The starting design is a 118-residue nanobody (VHH) modelled against a DUF5329 domain-containing protein from Adhaeribacter. All three of its CDR loops and part of its framework rest on a surface made mostly of helices and loops. Every structure and binding outcome here is a computational prediction, and none comes from an assay.

Target sequence: MHKLFTFTFALLLTGWSQQVMAQQGKTGGIKPATVSARKLTEDQKIEHLINYIRGLEGATFIRNGSEYSAKAAAEHLELKRKNAGSRIKTARQFIDNLASESSMSGKKYQIRMKEGKTYFSRELLLKELERIEK

Starting nanobody: QVKLEESGGGLVQAGGSLRLSCAASGRTSSIYYVGWFRQTPGKERELVAAINLIEGTIHYADSVKGRFTISRDNAKSTVYLQMNSLKPEDTAVYYCAALAKGSLGKYWGPGTQVTVSS

Backbone model:
């Protein structure tokens, strides 16, 4: 029966065991499941912002006067985050220190959306951060 | 913890060439981005060329595209700026700058003078 196989996945989310009682495995370690119940971590916010940039279909990222795809822009921001290491702890620090302007030139990053309108990357990222923090 | 020193500046006639070198010492393996800047009296430093040593991307200012080439020699921890077809308006002090892992600010060299005579 094809349906029984496909729905066993949903039971994973309900159990702790004590329930075990119900719960498969030690549920004290199911901290990942509780993340969705309270709020995003700062790392989750930063990952979301990078994925937001990656998902801007048809947009052009403008850096130092050169044009890049959304995918290339997201990869560049991942590299900047990796190189900054533990000095970037919050999503706001990520926006302020890494995603608003070139670390080399100081020129502000811009995004031209597919319909032709250009925004500073900072303003789009701050708006998206505000949206996910509500 | 990172030191930069430029060399190769000097006096050259218009149409001539110079090669600038930016030699790095200290924790050179942490350097991931290098830029050449120039400054004339009374103006702010202007980014001329930059190379990201991890992405491999290169940037040139519009005023130097096709005339200047940035390159690197990883074995020598050195970045070069080959400047061809020099013009009097290229006259400036040229500075090397670097970004290093673990730092948010730039390291700067002391600069080298380039003078292009007509």
């Amino acid at each position: 029966m094809h349906k029984l196989f496909t729905f066993t996945f949903a039971l994973l989310l309900t159990g702790w065991s004590q329930q075990v009682m119900a719960q498969q495995g030690k549920t004290g370690g199911i901290k990942p499941a509780t993340v969705s119940a309270r709020k995003l971590t700062e790392d989750q916010k930063i990952e979301h912002l990078i994925n937001y940039i990656r998902g801007l279909e048809g947009a052009t990222f403008i850096r130092n006067g050169s044009e890049y795809s959304a995918k290339a822009a997201a990869e560049h921001l991942e590299l900047k985050r990796k190189n900054a290491g533990s000095r970037i702890k919050t999503a706001r620090q990520f926006i302020d220190n890494l995603a608003s302007e070139s670390s080399m030139s100081g020129k502000k990053y811009q995004i031209r959306m597919k319909e032709g309108k250009t925004y500073f990357s900072r303003e789009l990222l701050l708006k998206e951060l505000e949206r996910i923090e509500k | 913890q990172v030191k930069l020193e430029e060399s190769g500046g000097g006096l050259v006639q218009a149409g001539g060439s110079l090669r600038l070198s930016c030699a790095a010492s200290g924790r050179t393996s942490s350097i991931y981005y290098v830029g050449w800047f120039r400054q004339t009296p009374g103006k702010e430093r202007e980014l001329v060329a930059a190379i990201n040593l991890i992405e491999g991307t290169i940037h040139y200012a519009d005023s130097v595209k096709g005339r200047f080439t940035i390159s690197r020699d990883n074995a020598k921890s050195t970045v070069y700026l080959q400047m061809n077809s020099l013009k009097p308006e290229d006259t400036a002090v040229y500075y090397c700058a670097a970004l290093a892992k673990g730092s948010l600010g730039k390291y700067w060299g002391p600069g080298t003078q380039v003078t292009v005579s007509s």

Residues are numbered sequentially along each chain, not by an antibody scheme. The target's loop residue Met104 lies against binder Tyr33, Phe37, Leu47, Leu99 and Lys106. The target's helical Asn83 meets binder Tyr32, Lys101 and Gly102. In CDR2, Glu55 forms a salt bridge with target Arg63, while in CDR3, Leu104 rests on target Arg87.

Each variant is built on the best design so far, called the template, and compared with it. Changes are always in the binder.

## Variant 1

Under Gly102Lys/Ser103Thr/Lys106Leu, the interface is predicted to become much weaker. In the template's CDR3, Gly102 hydrogen-bonds through its backbone to target Asn83 and Arg87, and binder Ser103 grazes Arg87. Lys106 hydrogen-bonds to the backbone of target Ser103 and Met104, which a leucine side chain cannot do. Replacing glycine may also restrict the loop, but the variant has no reliable pose, and the three effects cannot be separated.

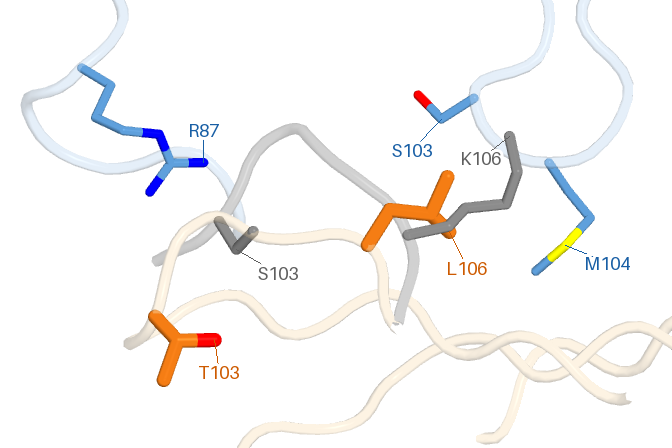
Lys106Leu and Ser103Thr laid onto the template's pose near target Arg87, Ser103 and Met104, with old side chains gray, new ones orange and target residues blue. Each close-up shows one of several predicted models, with close polar atoms joined by dashes; the text follows the consensus of the predictions, so the two can differ.

## Variant 2

The prediction for Lys101Arg is probably no real difference in affinity. Both side chains at this CDR3 position lie against target Asn83. Both are long and positively charged, which plausibly lets one stand in for the other. The template keeps Lys101.

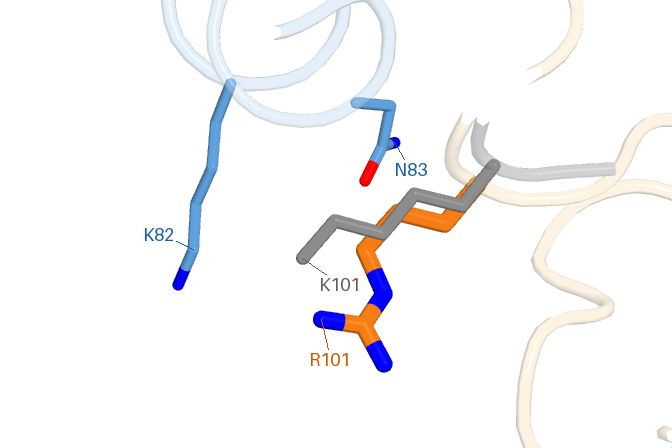
Lys101Arg beside target Lys82 and Asn83.

## Variant 3

Predicted binding with Tyr32Asn/Lys101Asp worsens sharply. Tyr32 in CDR1 and Lys101 both press against target Asn83 in the template, whereas the variant cannot be placed with confidence. Both replacements are shorter and one reverses a charge, so Asn83 may lose two packing partners at once.

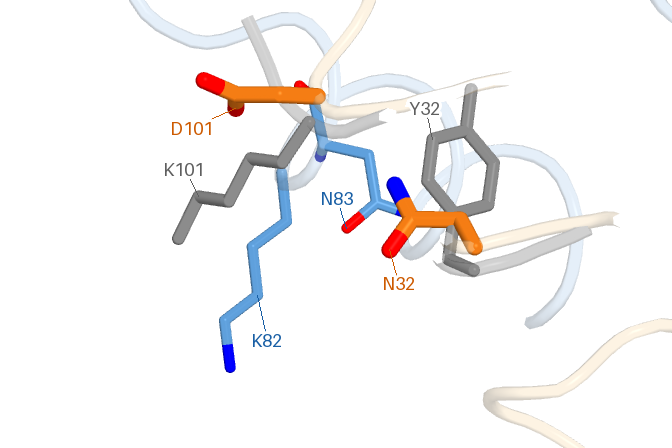
Tyr32Asn and Lys101Asp laid onto the template's pose near target Lys82 and Asn83.

## Variant 4

For Tyr33Ser/Leu99Ser, the computed effect is strongly unfavorable for binding. Tyr33 in CDR1 and Leu99 in CDR3 both contact target Met104, and Leu99 also touches target Ser103. No dependable pose emerges for the variant. Two small serines probably offer too little surface to the methionine's long, nonpolar side chain.

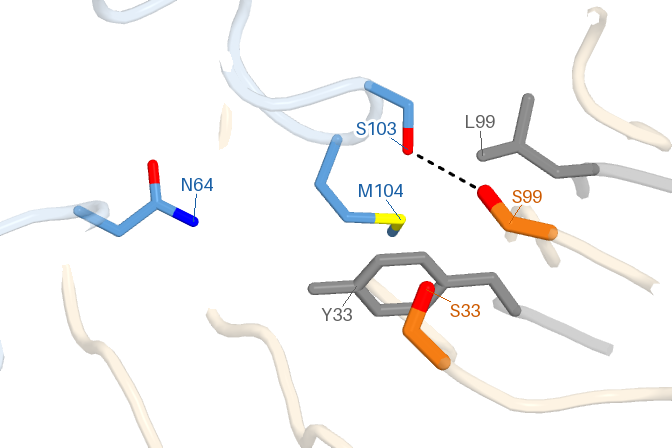
Tyr33Ser and Leu99Ser with target Asn64, Ser103 and Met104.

## Variant 5

Under Tyr32Pro, the interface is expected to become much weaker. The tyrosine that lies against target Asn83 is gone, and the binder's placement becomes uncertain. This single change shows that position 32 is sensitive, although the cause could be either the missing aromatic ring or proline's constraint on the CDR1 backbone.

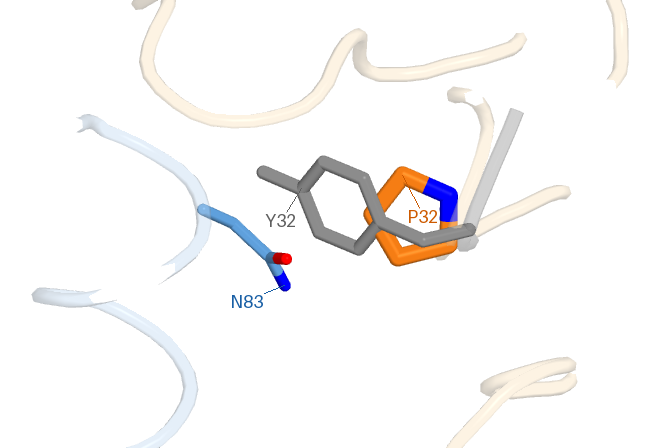
Tyr32Pro laid onto the template's pose beside target Asn83.

## Variant 6

The prediction for Leu53Phe/Ile54Asp/Gly56Asp is a probable gain in affinity. In CDR2, Ile54 rests on target Leu79, whereas Asp54 hydrogen-bonds to target Asn83, whose amide is a good donor for a carboxylate. Positions 53 and 56 make no consistent target contact before or after. Elsewhere, binder Leu104 gains packing against target Ile88 and Asn97.

The new hydrogen bond and the extra packing may both help, but no single change can be credited. All three enter the template.

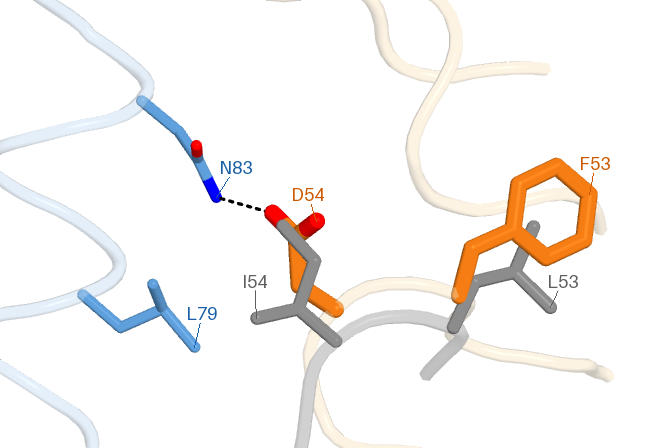
Ile54Asp and Leu53Phe with target Leu79 and Asn83.

## Variant 7

Modelled binding with Ala97Trp/Leu99Asn worsens greatly. In the template's CDR3, Ala97 just reaches target Met104, and Leu99 lies against target Ser103 and Met104. The variant has no trustworthy pose. Tryptophan may crowd the methionine, while asparagine puts a polar amide where a nonpolar side chain sat.

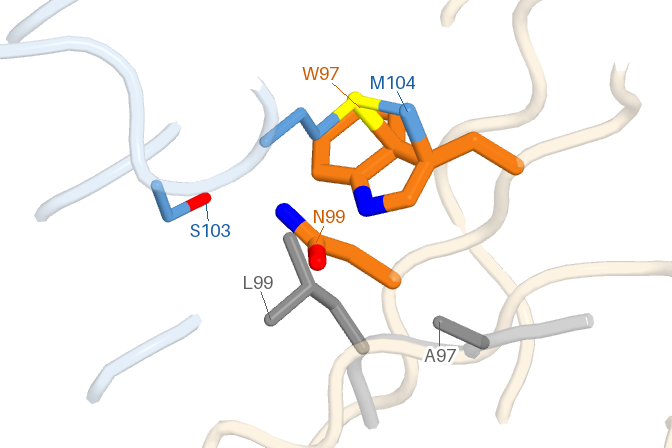
Ala97Trp and Leu99Asn near target Ser103 and Met104.

## Variant 8

For His59Tyr/Ser103Tyr, the predicted effect is favorable for binding. His59 in CDR2 only brushes target Asn64 in the current template, and the larger Tyr59 ring settles against it. Binder position 103 goes from a marginal touch on target Arg87 to no lasting contact. Fuller packing on Asn64 is therefore the likelier explanation, though it is not tested alone. Both changes are carried forward.

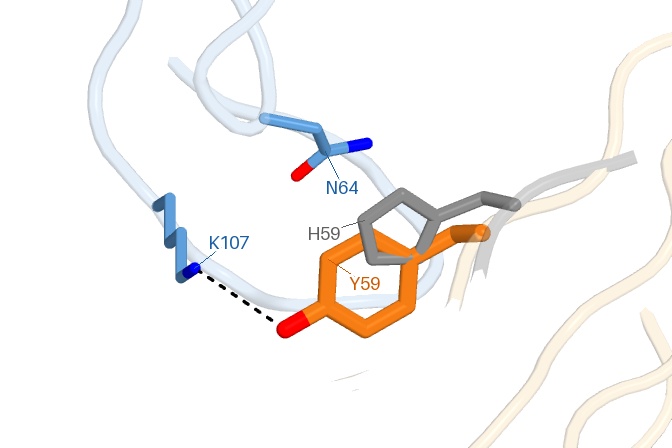
His59Tyr with target Asn64 and Lys107.

## Variant 9

Under Leu104Glu, the modelled interface becomes far weaker. Binder Leu104 sits against target Arg87, Ile88 and Asn97, and with glutamate there the complex cannot be modelled confidently. A nearby arginine might seem to invite an acid. However, arginine also has a hydrocarbon stem, and together with Ile88 it may present a patch better suited to leucine.

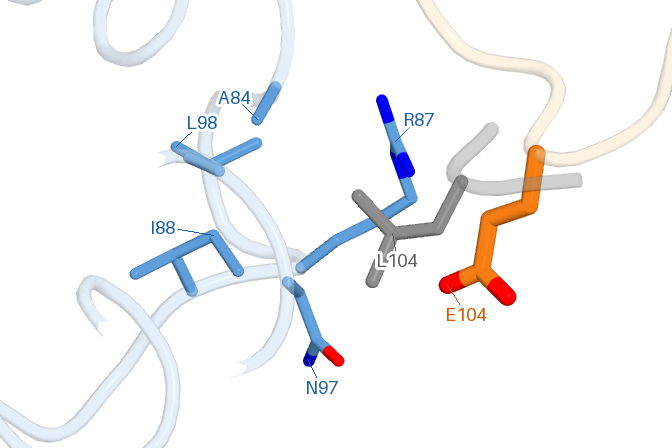
Leu104Glu among target Ala84, Arg87, Ile88, Asn97 and Leu98.

## Variant 10

The prediction for Tyr32His/Lys101Arg is a probable loss in affinity. His32 still lies against target Asn83, Arg101 trades packing for a hydrogen bond to it, and binder Leu104 gains contact with target Ala84. These contacts do not explain the loss. Since Lys101Arg is neutral on an earlier template, suspicion falls on the smaller, more polar ring at position 32.

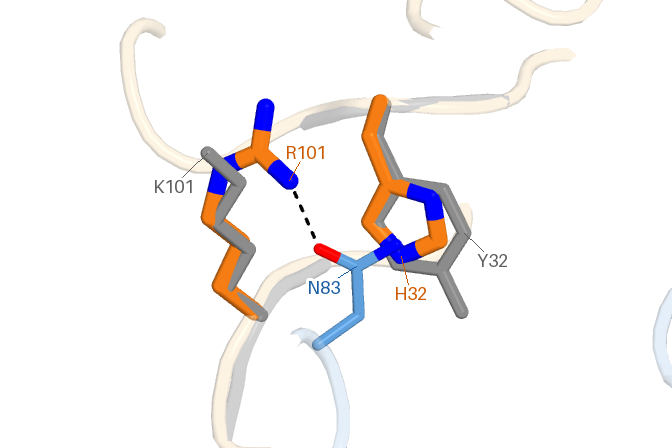
Tyr32His and Lys101Arg around target Asn83.

## Variant 11

Computed binding with Ala97Phe/Lys101Val worsens markedly, and no reliable pose remains. Phenylalanine adds bulk where Ala97 skims target Met104, and short, branched valine may not reach target Asn83 as Lys101 does. As with tryptophan, the large ring at position 97 comes with a second change, so crowding remains a conjecture.

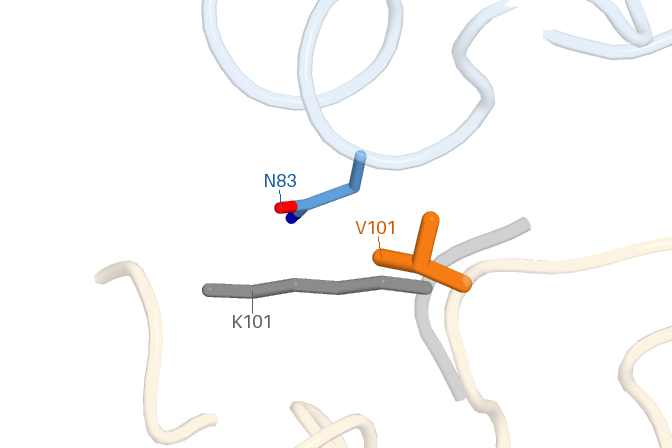
Lys101Val laid onto the template's pose beside target Asn83.

## Variant 12

For Leu104Gln, the expected effect is strongly unfavorable for binding. Leucine's packing on target Arg87, Ile88 and Asn97 again gives way to an uncertain placement. Glutamine resembles glutamate but is neutral, so charge alone cannot account for both results. The shared problem is more likely the loss of a branched, nonpolar side chain.

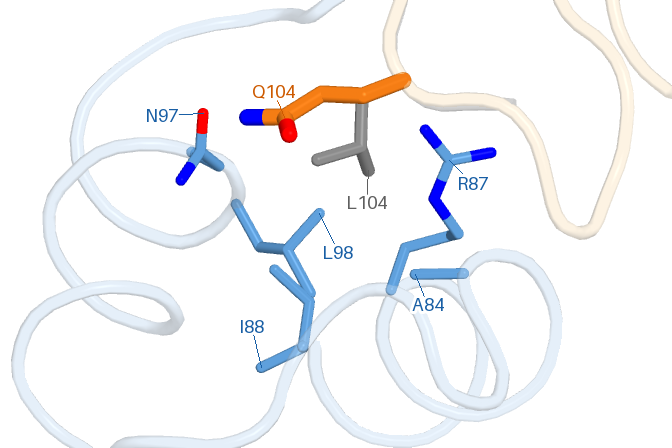
Leu104Gln laid onto the template's pose among target Ala84, Arg87, Ile88, Asn97 and Leu98.

## Variant 13

Under Tyr103Trp/Lys106Asn, the interface is predicted to weaken greatly. Binder Tyr103 has no stable target contact, whereas Lys106 hydrogen-bonds to the backbone of target Ser103 and lies along Met104. Asparagine is probably too short to do both jobs. With no dependable pose to inspect, a contribution from the tryptophan cannot be excluded.

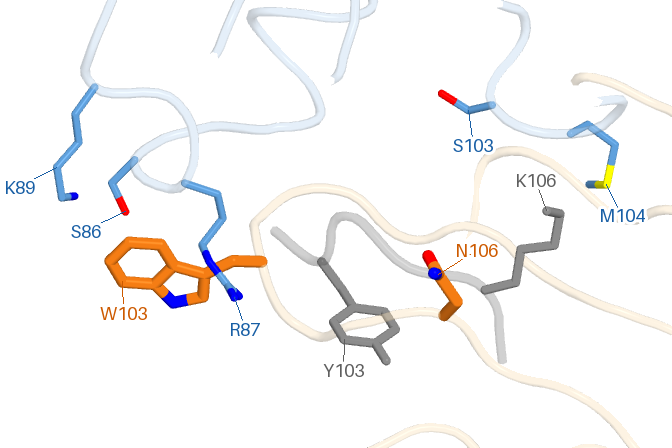
Tyr103Trp and Lys106Asn laid onto the template's pose near target Ser86, Arg87, Lys89, Ser103 and Met104.

## Variant 14

The prediction for Tyr33Glu is a large gain in affinity. Glu33 lies against target Met104 just as Tyr33 does, so the contacts do not explain the improvement. Glutamate's methylene groups may preserve the packing with less bulk, while its charge may suit a site that includes several basic residues. Whatever the mechanism, this change is tested alone and earns the credit. Glu33 joins the template.

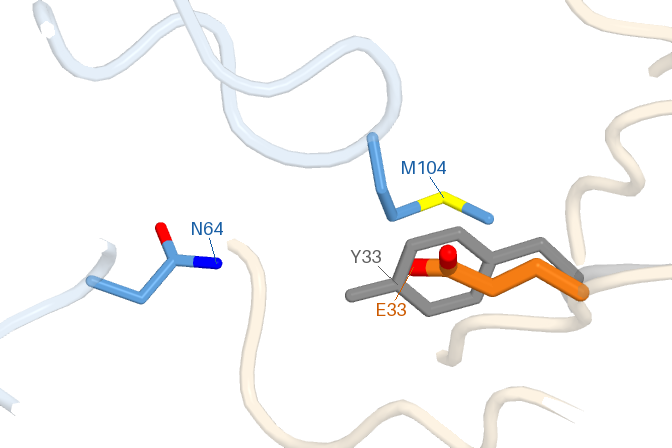
Tyr33Glu with target Asn64 and Met104.

## Variant 15

Predicted binding with Tyr32His/Leu99Ile/Tyr103Ser worsens sharply. His32 keeps the packing on target Asn83 and adds a hydrogen bond, and Ile99 touches target Ser103 and Met104 as leucine does. Binder position 103 loses only a glancing contact with target Arg87. Little here accounts for so large a drop, which suggests that exact side-chain shape matters even when the contact partners stay the same.

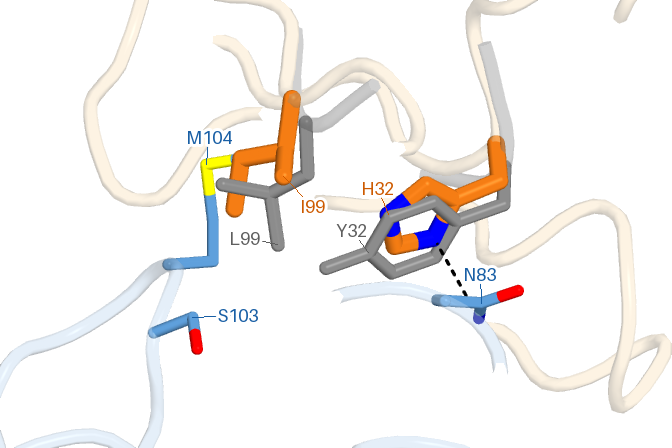
Tyr32His and Leu99Ile with target Asn83, Ser103 and Met104.

## Variant 16

For Glu33Tyr/Glu55Gly/Tyr59His, the computed effect is highly unfavorable for binding. Glu55 forms a salt bridge with target Arg63, hydrogen-bonds to His76, and packs against His76 and Leu79. Glycine retains only a faint touch on Leu79.

Tyr59, which in this template rests on target Asn64 and hydrogen-bonds to target Lys107, gives way to a histidine that scarcely reaches Asn64. Tyr33 still contacts target Met104 but undoes a favorable change. All three changes may contribute.

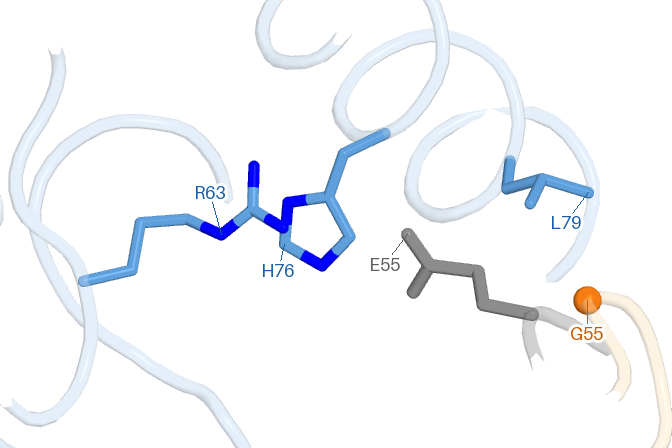
Glu55Gly with target Arg63, His76 and Leu79.

## Variant 17

The prediction for Tyr32His/Glu55His is a large loss in affinity. His55 preserves the packing on target His76 and Leu79 but loses the salt bridge to Arg63 and the hydrogen bond to His76, which points to the value of the carboxylate. His32 again packs against and hydrogen-bonds to target Asn83. Every variant containing it falls behind its template, however, so it may share the blame.

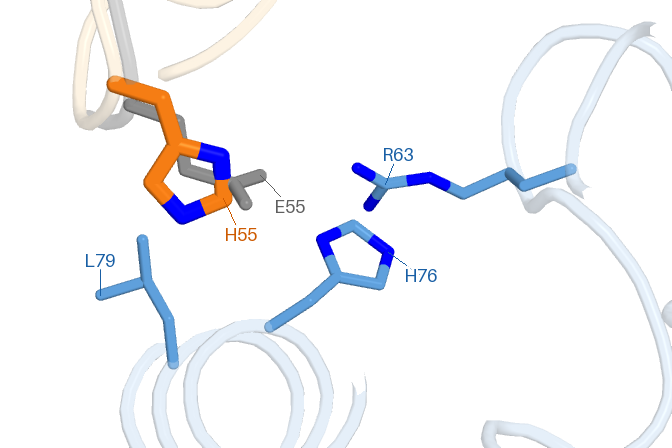
Glu55His near target Arg63, His76 and Leu79, with the template laid onto the variant's pose.

## Variant 18

Modelled binding with Lys106Tyr worsens greatly. Lysine reaches the backbone of target Ser103 while lying against Met104, and the tyrosine variant cannot be positioned reliably. A rigid ring probably cannot mimic a flexible chain with a charged tip. This single change supports the reading suggested by leucine and asparagine at the same position.

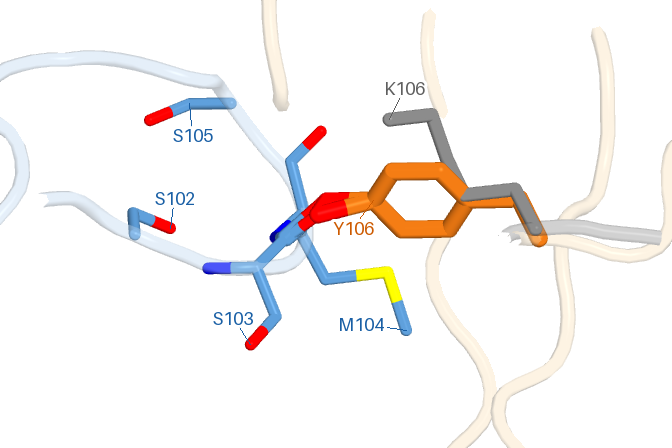
Lys106Tyr beside target Ser102, Ser103, Met104 and Ser105.

## The resulting design

The best design overall is variant 14, which carries Tyr33Glu/Leu53Phe/Ile54Asp/Gly56Asp/His59Tyr/Ser103Tyr. It is predicted to bind far better than the starting nanobody, and its interface is modelled with confidence.

Final sequence: QVKLEESGGGLVQAGGSLRLSCAASGRTSSIYEVGWFRQTPGKERELVAAINFDEDTIYYADSVKGRFTISRDNAKSTVYLQMNSLKPEDTAVYYCAALAKGYLGKYWGPGTQVTVSS

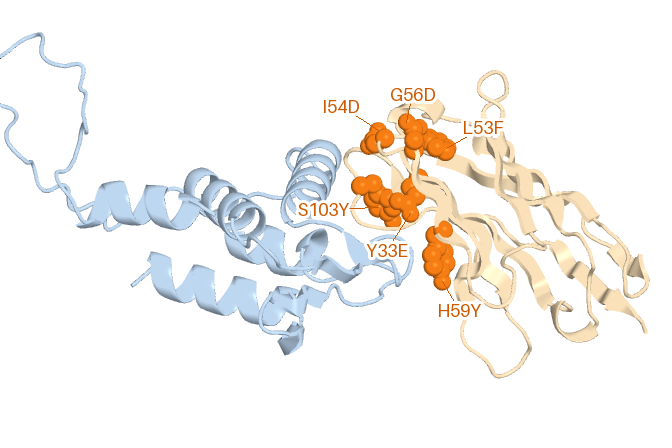
The whole final complex, with the target pale blue, the binder pale orange and side chains that differ from the start shown as orange spheres.

## What this target wants

Around target Met104, the predictions favor nonpolar packing from binder Leu99, alongside the framework's Phe37 and Leu47, which are never varied. They favor glutamate over tyrosine at position 33, and lysine at 106 to reach the target's backbone. Around target Asn83, they favor binder Tyr32, a long basic residue at 101, and hydrogen bonds from Asp54 and the backbone of Gly102.

Elsewhere, the favored binder offers Glu55 to target Arg63 and His76, Tyr59 to target Asn64 and Lys107, and nonpolar Leu104 to target Arg87, Ile88 and Asn97. The preferences at binder positions 54, 55, 59, 99 and 102 rest on combined changes and are less certain.

The predictions argue against polar replacements for Leu104, against replacing Lys106, and against proline at position 32. More tentatively, they disfavor histidine at 32, large rings at 97, short side chains at 101 and loss of the acid at 55. An added hydrogen bond does not by itself signal better predicted binding, since several variants gain one to target Asn83 and still fall behind.